Our target is an NTF2-related export protein from the rotifer Brachionus. The site is a largely helical surface, flanked by the protein's N-terminal tail and a loop leading into a strand. The binder is a nanobody, numbered sequentially along its chain. All structures here are modelled, so take every effect on binding as a prediction, not a measurement.

The target sequence: MTDKLTVDQGREIGNAFVQAYYNIFDNGPRENLSNFYVPDSETSQMSFEGNLVKGQQAIVEKLRNLSFQKVTRMITAVDTQTTVENGIMIYVIGRLQTDSDPAHSFTQSFYLRNSNNTWFILNESFRLLVHNI

The starting nanobody: EVQLVESGGGVVQPGGSLRLSCVASRITISNLAMAWYRQTPGNQRDWLATIFSSGSTTYADSVKGRFTVSRDNAKNTVYLQMNSLRPEDTALYYCRDTFPQYWGQGTLVTVSS

The two are predicted to dock like this:
């Protein structure tokens, strides 16, 4: 028995996270993602198209105020790594379509940390992949 | 809607044993890591044990050797076998999926001298 996550345990957690995160983001009220961020602090950070948002409250407010209603998403790849401090790095590549707009490729990364065996997002970055404006 | 329902709590003497159950509905747990926590009044919920989909387990030091987590995927159920119970094990016991991180309602365990 070991105190650290195995690679397979970390991958299992990361895959479950991605499934839960996007299910809530795409189908539920986005406010329900609040529990994924470090509570009552500015520790969690999100870079959304290069704009930095700090803290659970500000991140949830940003997500609430995204203007689209419908998201259709296809995940192409999910890469998961465990870190030496029992964190989980996650990279997601896929396509998404908001409302009736054209579909775009996107990338999103997450860094999860554990406190009392509860996982929180510490760092997150989201980008649409657009090269030719 | 996803529900996790704990049962099996009760009153037991120190040194005794109890087996808790957590039945999941509207979520299939066979591919999920599942965990047990406990809570005393005025405190955070403390993690006790995790069982991964592979069957591998991890335990908090405070319960290692006394508590055993197990799963029965055919019944969509996880269990916590608690042996050598102590008064300080008195708490509400909760199960939880690791993601999307739903909580059950809890089952009370009282260890009275």
């Amino acid at each position: 028995m070991t105190d650290k996550l195995t690679v397979d345990q970390g991958r299992e957690i990361g895959n479950a996270f991605v499934q839960a995160y996007y299910n809530i983001f795409d189908n539920g009220p986005r406010e329900n993602l609040s529990n994924f961020y470090v509570p009552d602090s500015e520790t969690s950070q999100m870079s959304f198209e290069g704009n930095l948002v700090k803290g659970q409250q500000a991140i949830v407010e940003k997500l609430r105020n995204l203007s689209f209603q419908k998201v259709t998403r296809m995940i192409t790849a999910v890469d998961t790594q465990t870190t030496v401090e029992n964190g989980i790095m996650i990279y997601v590549i896929g396509r998404l379509q908001t409302d009736s707009d054209p579909a775009h490729s996107f990338t999103q990364s997450f860094y999860l940390r554990n406190s009392n065996n509860t996982w929180f997002i510490l760092n997150e970055s989201f980008r649409l992949l657009v090269h030719n404006i | 809607e996803v529900q996790l329902v704990e049962s099996g709590g009760g009153v037991v003497q120190p040194g005794g044993s109890l087996r808790l159950s957590c039945v999941a509905s509207r979520i299939t747990i066979s591919n999920l890591a599942m965990a047990w926590y406990r809570q005393t009044p005025g405190n955070q919920r403390d993690w006790l044990a995790t069982i991964f989909s592979s069957g591998s387990t991890t335990y908090a030091d405070s319960v290692k050797g006394r508590f055993t987590v197990s799963r029965d995927n055919a019944k969509n159920t996880v269990y916590l076998q608690m042996n050598s119970l102590r008064p300080e094990d008195t708490a509400l016991y909760y199960c939880r999926d690791t993601f999307p991180q739903y909580w059950g309602q809890g089952t009370l365990v009282t260890v009275s001298s």

On the target, Gln9, Glu12, Ile13, Ala16, Phe17 and Ala20 run along a helix, with Phe36 and Trp119 nearby. Each variant is built on the best design so far, the incumbent, and compared with it.

## Variant 1: R96L and F99G

We begin in CDR3 with R96L and F99G, and computed binding drops sharply. In the starting design, the binder's Arg96 hydrogen-bonds to the target's Thr118, while its Phe99 nestles among the target's Ile13, Ala16, Phe17, Phe36, Leu112 and Trp119. The variant has no reliable placement. Glycine would leave that hydrophobic pocket empty, though we cannot separate the two substitutions.

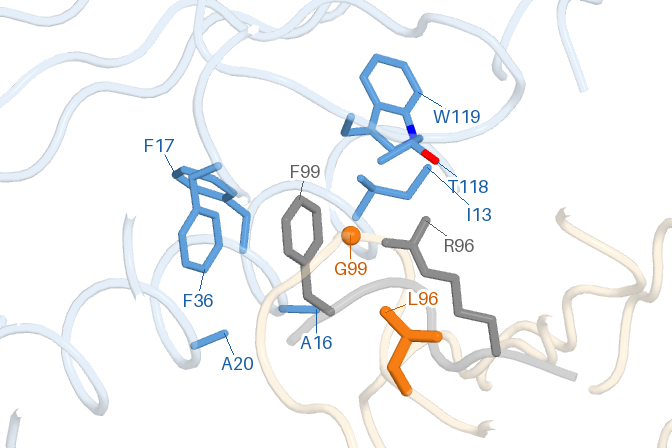
F99G and R96L, with old side chains in gray, new ones in orange, and target residues including Phe17, Thr118 and Trp119 in blue. The close-ups each come from a single predicted structure, whose polar contacts are dashed; some don't hold up in repeat predictions, and the text doesn't count them.

## Variant 2: F52H and T57L

With F52H and T57L in CDR2, the modelled interaction gets weaker. The binder's Phe52 lies against the target's Gln9, Glu12 and Ile13. Histidine hydrogen-bonds to Glu12 but gives up the other neighbours, and the binder's Ala33 loses its backbone bond to Glu12. Position 57 makes no lasting contact either way, so the smaller, more polar ring is the likelier cause.

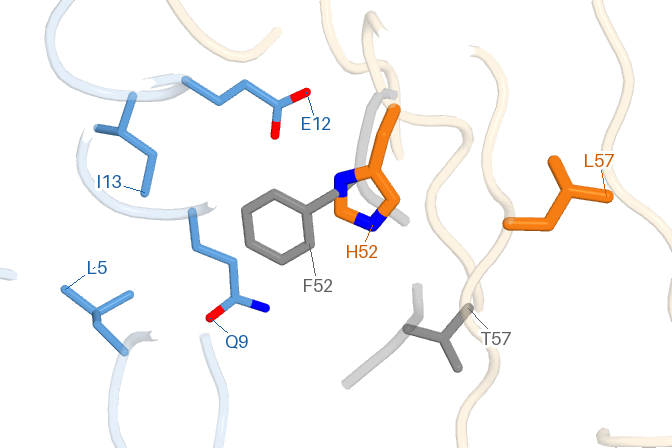
F52H and T57L, with the target's Leu5, Gln9, Glu12 and Ile13.

## Variant 3: Q101E

Next is Q101E in CDR3, and computed binding goes down. The binder's Gln101 hydrogen-bonds to the backbone of the target's Trp119, whereas glutamate finds no stable partner, perhaps because it lacks the amide's hydrogen-bond donor. CDR3 also slips off the target's Ile13.

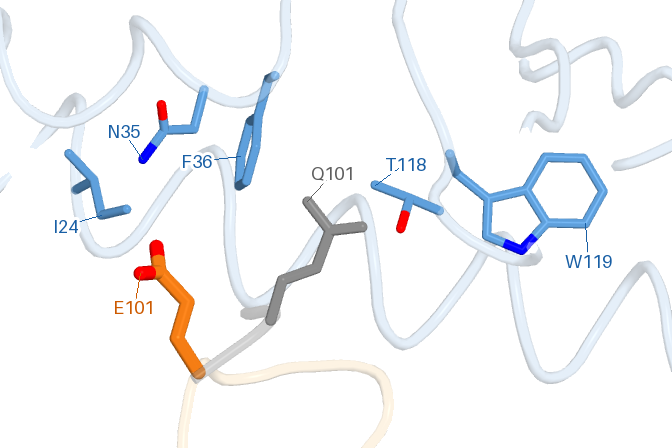
Q101E, with the target's Ile24, Phe36 and Trp119.

## Variant 4: F52L and Q101Y

Combining F52L with Q101Y makes the modelled interaction much weaker. One removes the ring resting on the target's helix, and the other replaces the amide bonded to the target's Trp119. No dependable complex emerges, and either could be responsible.

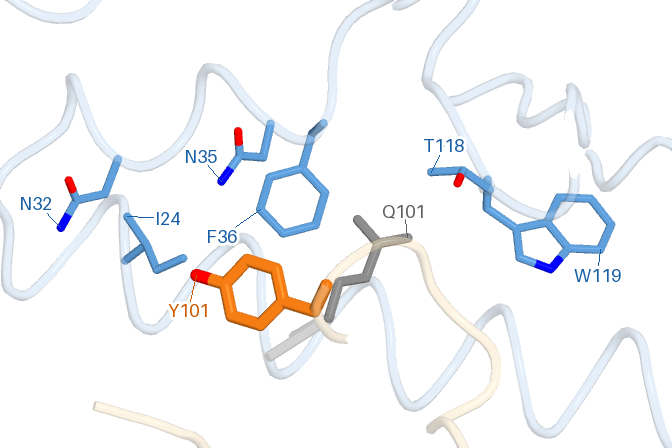
Q101Y, with the target's Ile24, Asn35, Phe36 and Trp119.

## Variant 5: N31S

N31S, in CDR1, leaves computed binding essentially unchanged. Asparagine and serine both just graze the target's Glu12, so there seems little to gain or lose. We stay with the starting design.

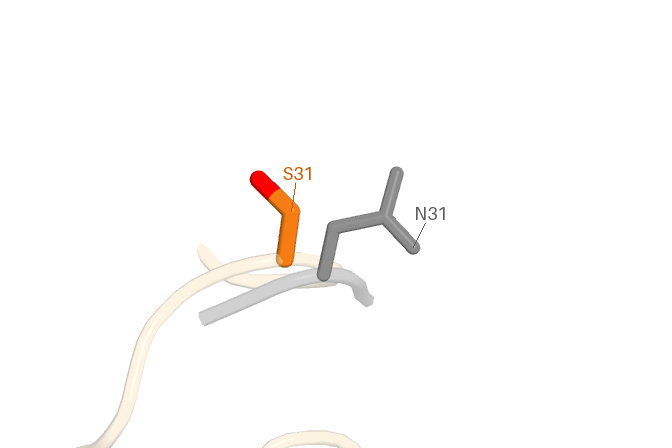
N31S, with no target residue near enough to be drawn.

## Variant 6: N31I and Q101H

When we pair N31I with Q101H, computed binding falls steeply. A peripheral polar residue becomes hydrophobic, and the glutamine bonded to the target's Trp119 becomes a less flexible ring. The model cannot place this binder with confidence, so contacts offer no explanation.

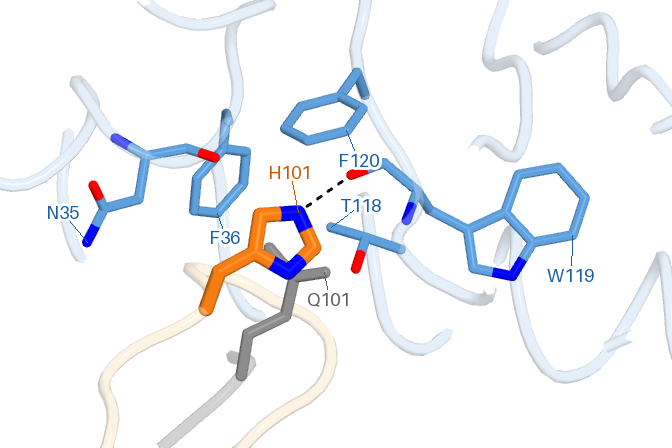
Q101H, with the target's Phe36, Thr118 and Trp119.

## Variant 7: A33G and F52L

A33G together with F52L weakens the modelled interaction greatly, and the docking is again uncertain. The binder's Ala33 bonds to the target's Glu12 through its backbone. Glycine could do that too, but may loosen CDR1. Both variants carrying F52L have fared badly, although neither tests it alone.

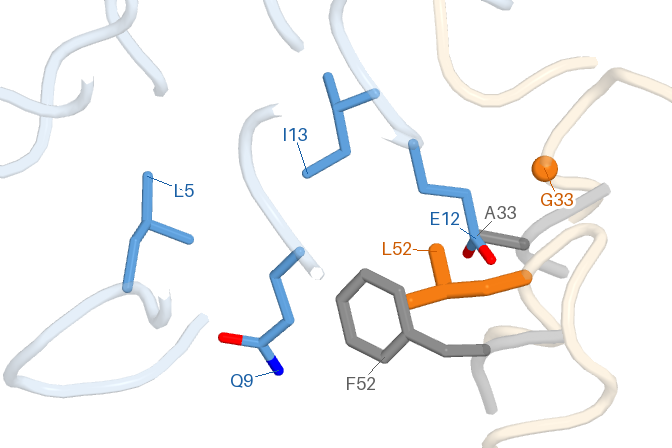
F52L and A33G, with the target's Gln9, Glu12 and Ile13.

## Variant 8: T98L

Now T98L in CDR3: the modelled interaction gets stronger, and this becomes the incumbent. Both side chains touch the target's Ile13, but the larger, wholly nonpolar leucine plausibly suits it better. The binder's Phe99 takes over contact with the target's Ala20 from Pro100, and its framework Lys64 forms a salt bridge with the target's Asp3. The gain comes even though the binder's Arg96 and Gln101 lose their hydrogen bonds.

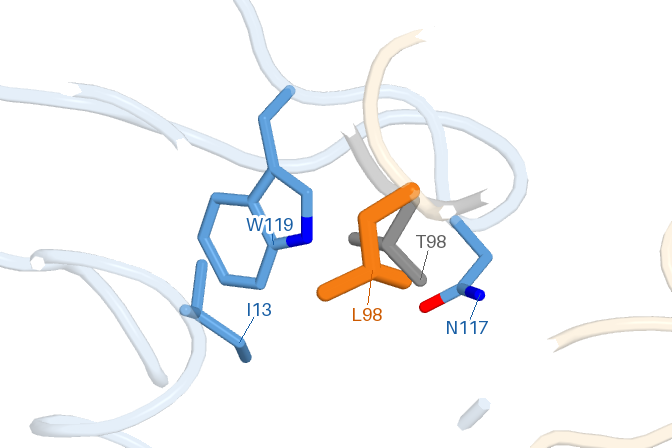
T98L, with the target's Ile13, Asn117 and Trp119.

## Variant 9: F99M

With F99M, computed binding goes down. Methionine still reaches the target's Ala16, Phe17, Phe36 and Trp119, but lets go of Ile13 and Ala20. The binder shifts, losing its salt bridge to the target's Asp3 and the bond from its Ser56 to the target's Gln9. A flexible chain apparently fills this pocket less well than a flat ring.

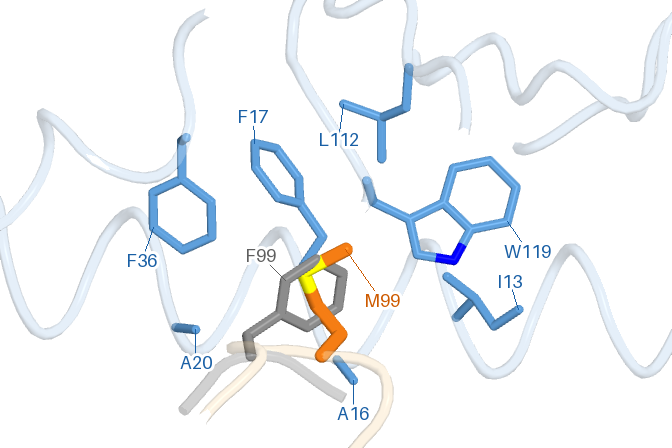
F99M, with the target's Ile13, Phe17, Ala20, Phe36 and Trp119.

## Variant 10: T58N and Q101E

Adding T58N and Q101E strengthens the modelled interaction, and both are carried forward. In CDR2, Thr58 only brushes the target's Met1 and Gln9, while asparagine rests against Asp3 and hydrogen-bonds to Gln9. The binder's Arg96 also regains its bond to the target's Thr118.

Why is Q101E acceptable now? Glutamate still has no steady partner, but the incumbent's Gln101 has already lost its bond to the target's Trp119, so the exchange may cost little. The contacts point to position 58 for the gain, without proving it.

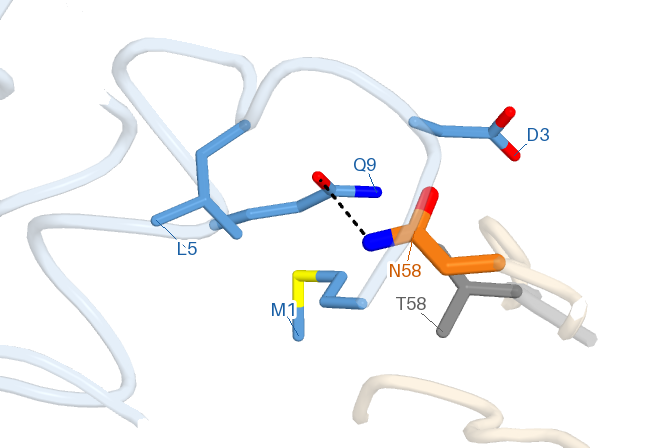
T58N, with the target's Met1, Asp3, Leu5 and Gln9.

## Variant 11: S53F and F99L

S53F with F99L sends computed binding far down, leaving no trustworthy pose. The binder's Ser53 holds the target's Glu12 through both backbone and hydroxyl. Phenylalanine removes that hydroxyl and brings bulk beside a charge, while leucine shrinks the side chain in the hydrophobic pocket. Both may contribute.

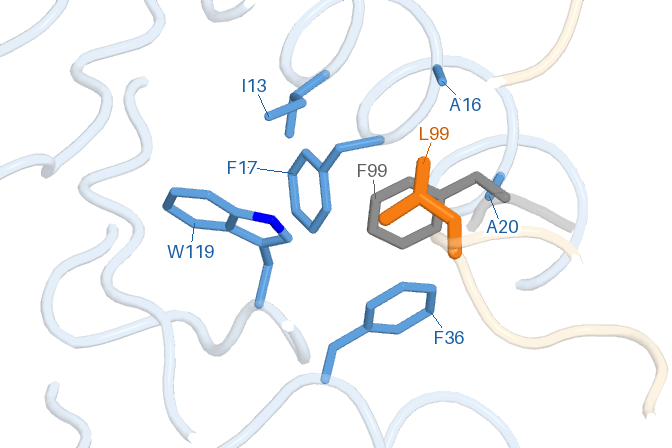
F99L, with the variant laid onto the earlier design's pose, among the target's Phe17, Phe36 and Trp119.

## Variant 12: S54E

The modelled interaction becomes far weaker with S54E in CDR2. The binder's Ser54 merely skims the target's Glu12, yet the variant has no convincing placement. Repulsion between glutamates is possible, but so is a simple need for a small residue in this loop.

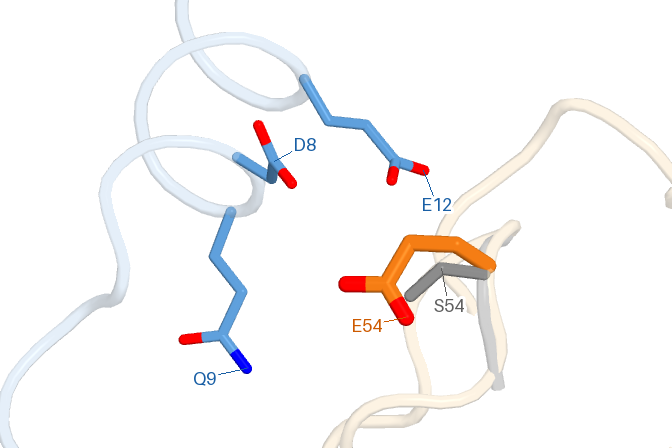
S54E, with the variant laid onto the earlier design's pose, near the target's Asp8, Gln9 and Glu12.

## Variant 13: F99L

Here F99L comes alone, and computed binding goes down a long way. Leucine keeps the target's Ala16 and Phe17 but no longer reaches Ala20, Phe36 or Trp119. Being hydrophobic is evidently not enough: the pocket seems to need the ring's length and breadth.

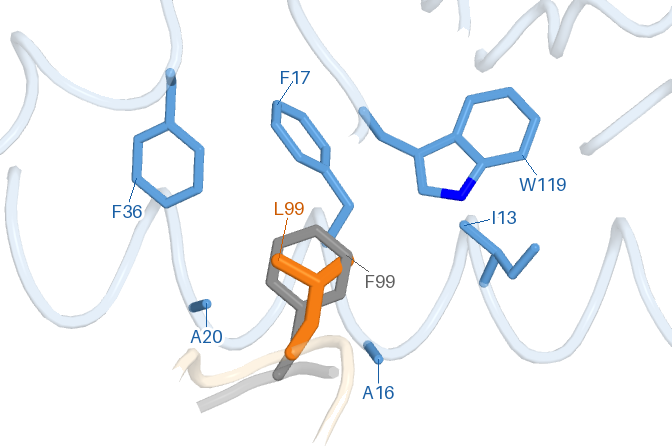
F99L, with the target's Ala16, Phe17, Ala20, Phe36 and Trp119.

## Variant 14: N58R and R96T

With N58R and R96T, computed binding goes up, and we have a new incumbent. The binder's Arg58 keeps the hydrogen bond to the target's Gln9, lies along Met1, Asp3 and Leu5, and bonds to the backbone of Asp3 and Lys4. A long side chain tipped with donors is well suited to an exposed stretch of backbone.

Meanwhile the binder's Glu101 finds the target's Asn23. Its Thr96 gives up the bond to the target's Thr118, and its Tyr37 and Arg45 lose theirs to the loop at the target's Asn116 and Asn117. The grip on the tail probably outweighs these losses, though neither substitution is tested alone.

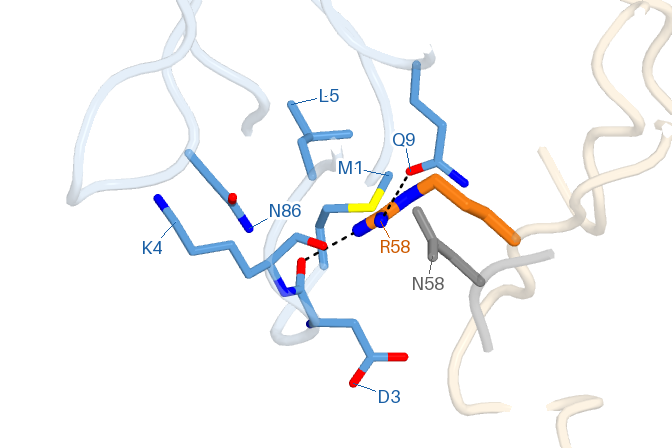
N58R, with the target's Met1, Asp3, Lys4, Leu5 and Gln9.

## Variant 15: L32V and F99R

L32V and F99R together leave the modelled interaction much weaker, with no well-defined complex. Leu32, in CDR1, hardly meets the target. Arginine at 99 would put a charge into the hydrophobic pocket, which makes it the main suspect, though valine could also disturb its own loop.

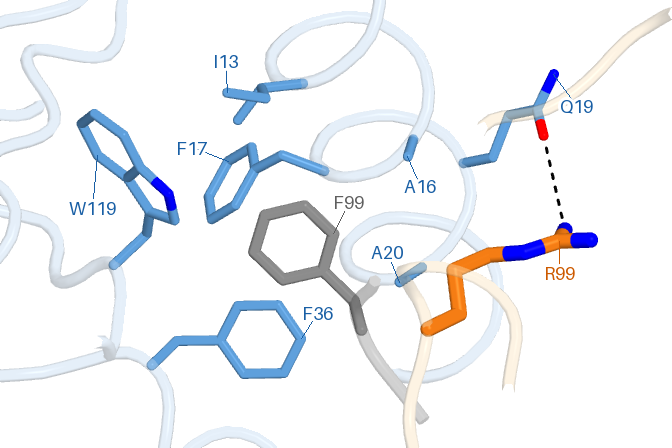
F99R, with the target's Ile13, Phe17, Phe36 and Trp119.

## Variant 16: S54N

Computed binding falls heavily with S54N. The binder adopts a different pose, in which asparagine has no consistent target contact. Since asparagine is neutral, charge cannot explain both results at this position. Serine may help shape CDR2, but the contacts do not settle it.

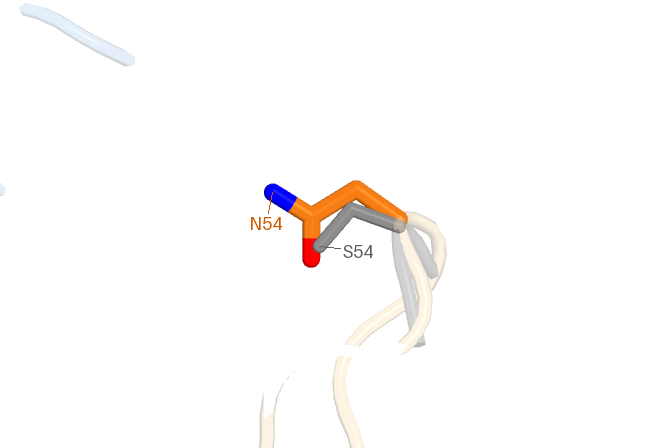
S54N, with the old binder laid onto the new pose and no target residue near enough to be drawn.

## Variant 17: N31S and F99L

Pairing N31S with F99L makes the modelled interaction far weaker. The binder's Ser31 remains peripheral, and its Leu99 again touches only the target's Ala16 and Phe17. Links to the target's Asp3 and Asn23, from the binder's Lys64 and Glu101, also disappear. The earlier single substitutions point to F99L as the cause.

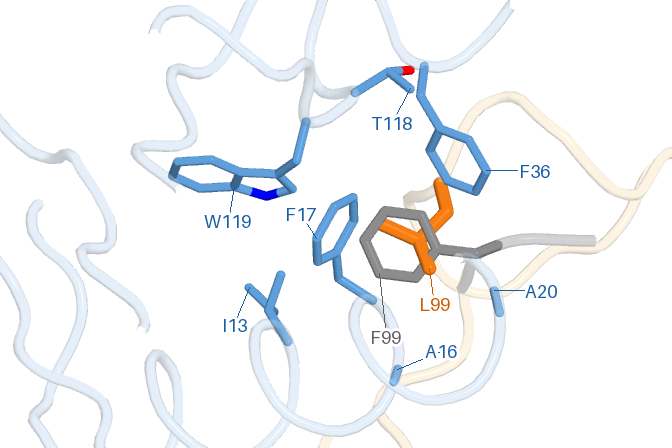
F99L, with the target's Ala16, Phe17, Phe36 and Trp119.

## What this target wants

The best design is variant 14, carrying T58R, R96T, T98L and Q101E. Its computed binding is far above the start's, and its interface is confidently predicted.

Its sequence: EVQLVESGGGVVQPGGSLRLSCVASRITISNLAMAWYRQTPGNQRDWLATIFSSGSTRYADSVKGRFTVSRDNAKNTVYLQMNSLRPEDTALYYCTDLFPEYWGQGTLVTVSS

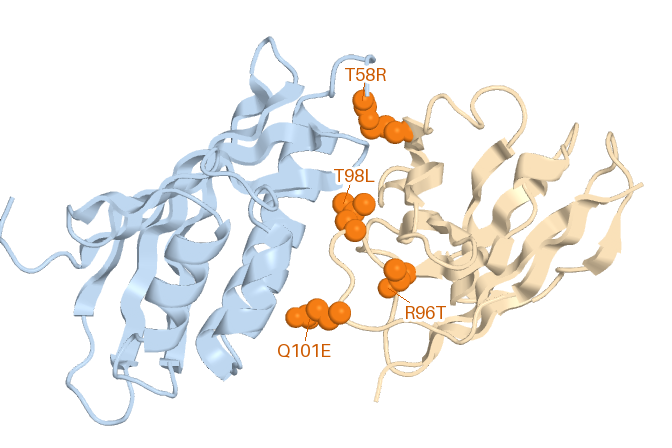
The final complex, with the target in pale blue, the binder in pale orange, and side chains that differ from the start as orange spheres.

The predictions favor, above all, phenylalanine at binder position 99, filling the pocket lined by the target's Ile13, Ala16, Phe17, Ala20, Phe36 and Trp119. Beside it they favor leucine at 98, against the target's Ile13.

Along the target's helix, the preferred arrangement keeps the binder's Phe52 over Gln9, Glu12 and Ile13, with hydrogen bonds from its Ala33 backbone and Ser53 to the target's Glu12, and from its Ser56 to the target's Gln9. At the target's tail, the models favor a long hydrogen-bond donor, arginine, at binder position 58, with Lys64 pairing with the target's Asp3 and Trp47 against the target's Met1 and Asn117. The value of the binder's Glu101, which ends up beside the target's Asn23 and Ile24, appears to depend on context.

What should we avoid? The predictions argue against smaller, flexible or charged side chains at 99 and, less conclusively, against replacing Phe52. They also argue against enlarging the binder's Ser54, which shows that a residue can matter even when it scarcely touches the target.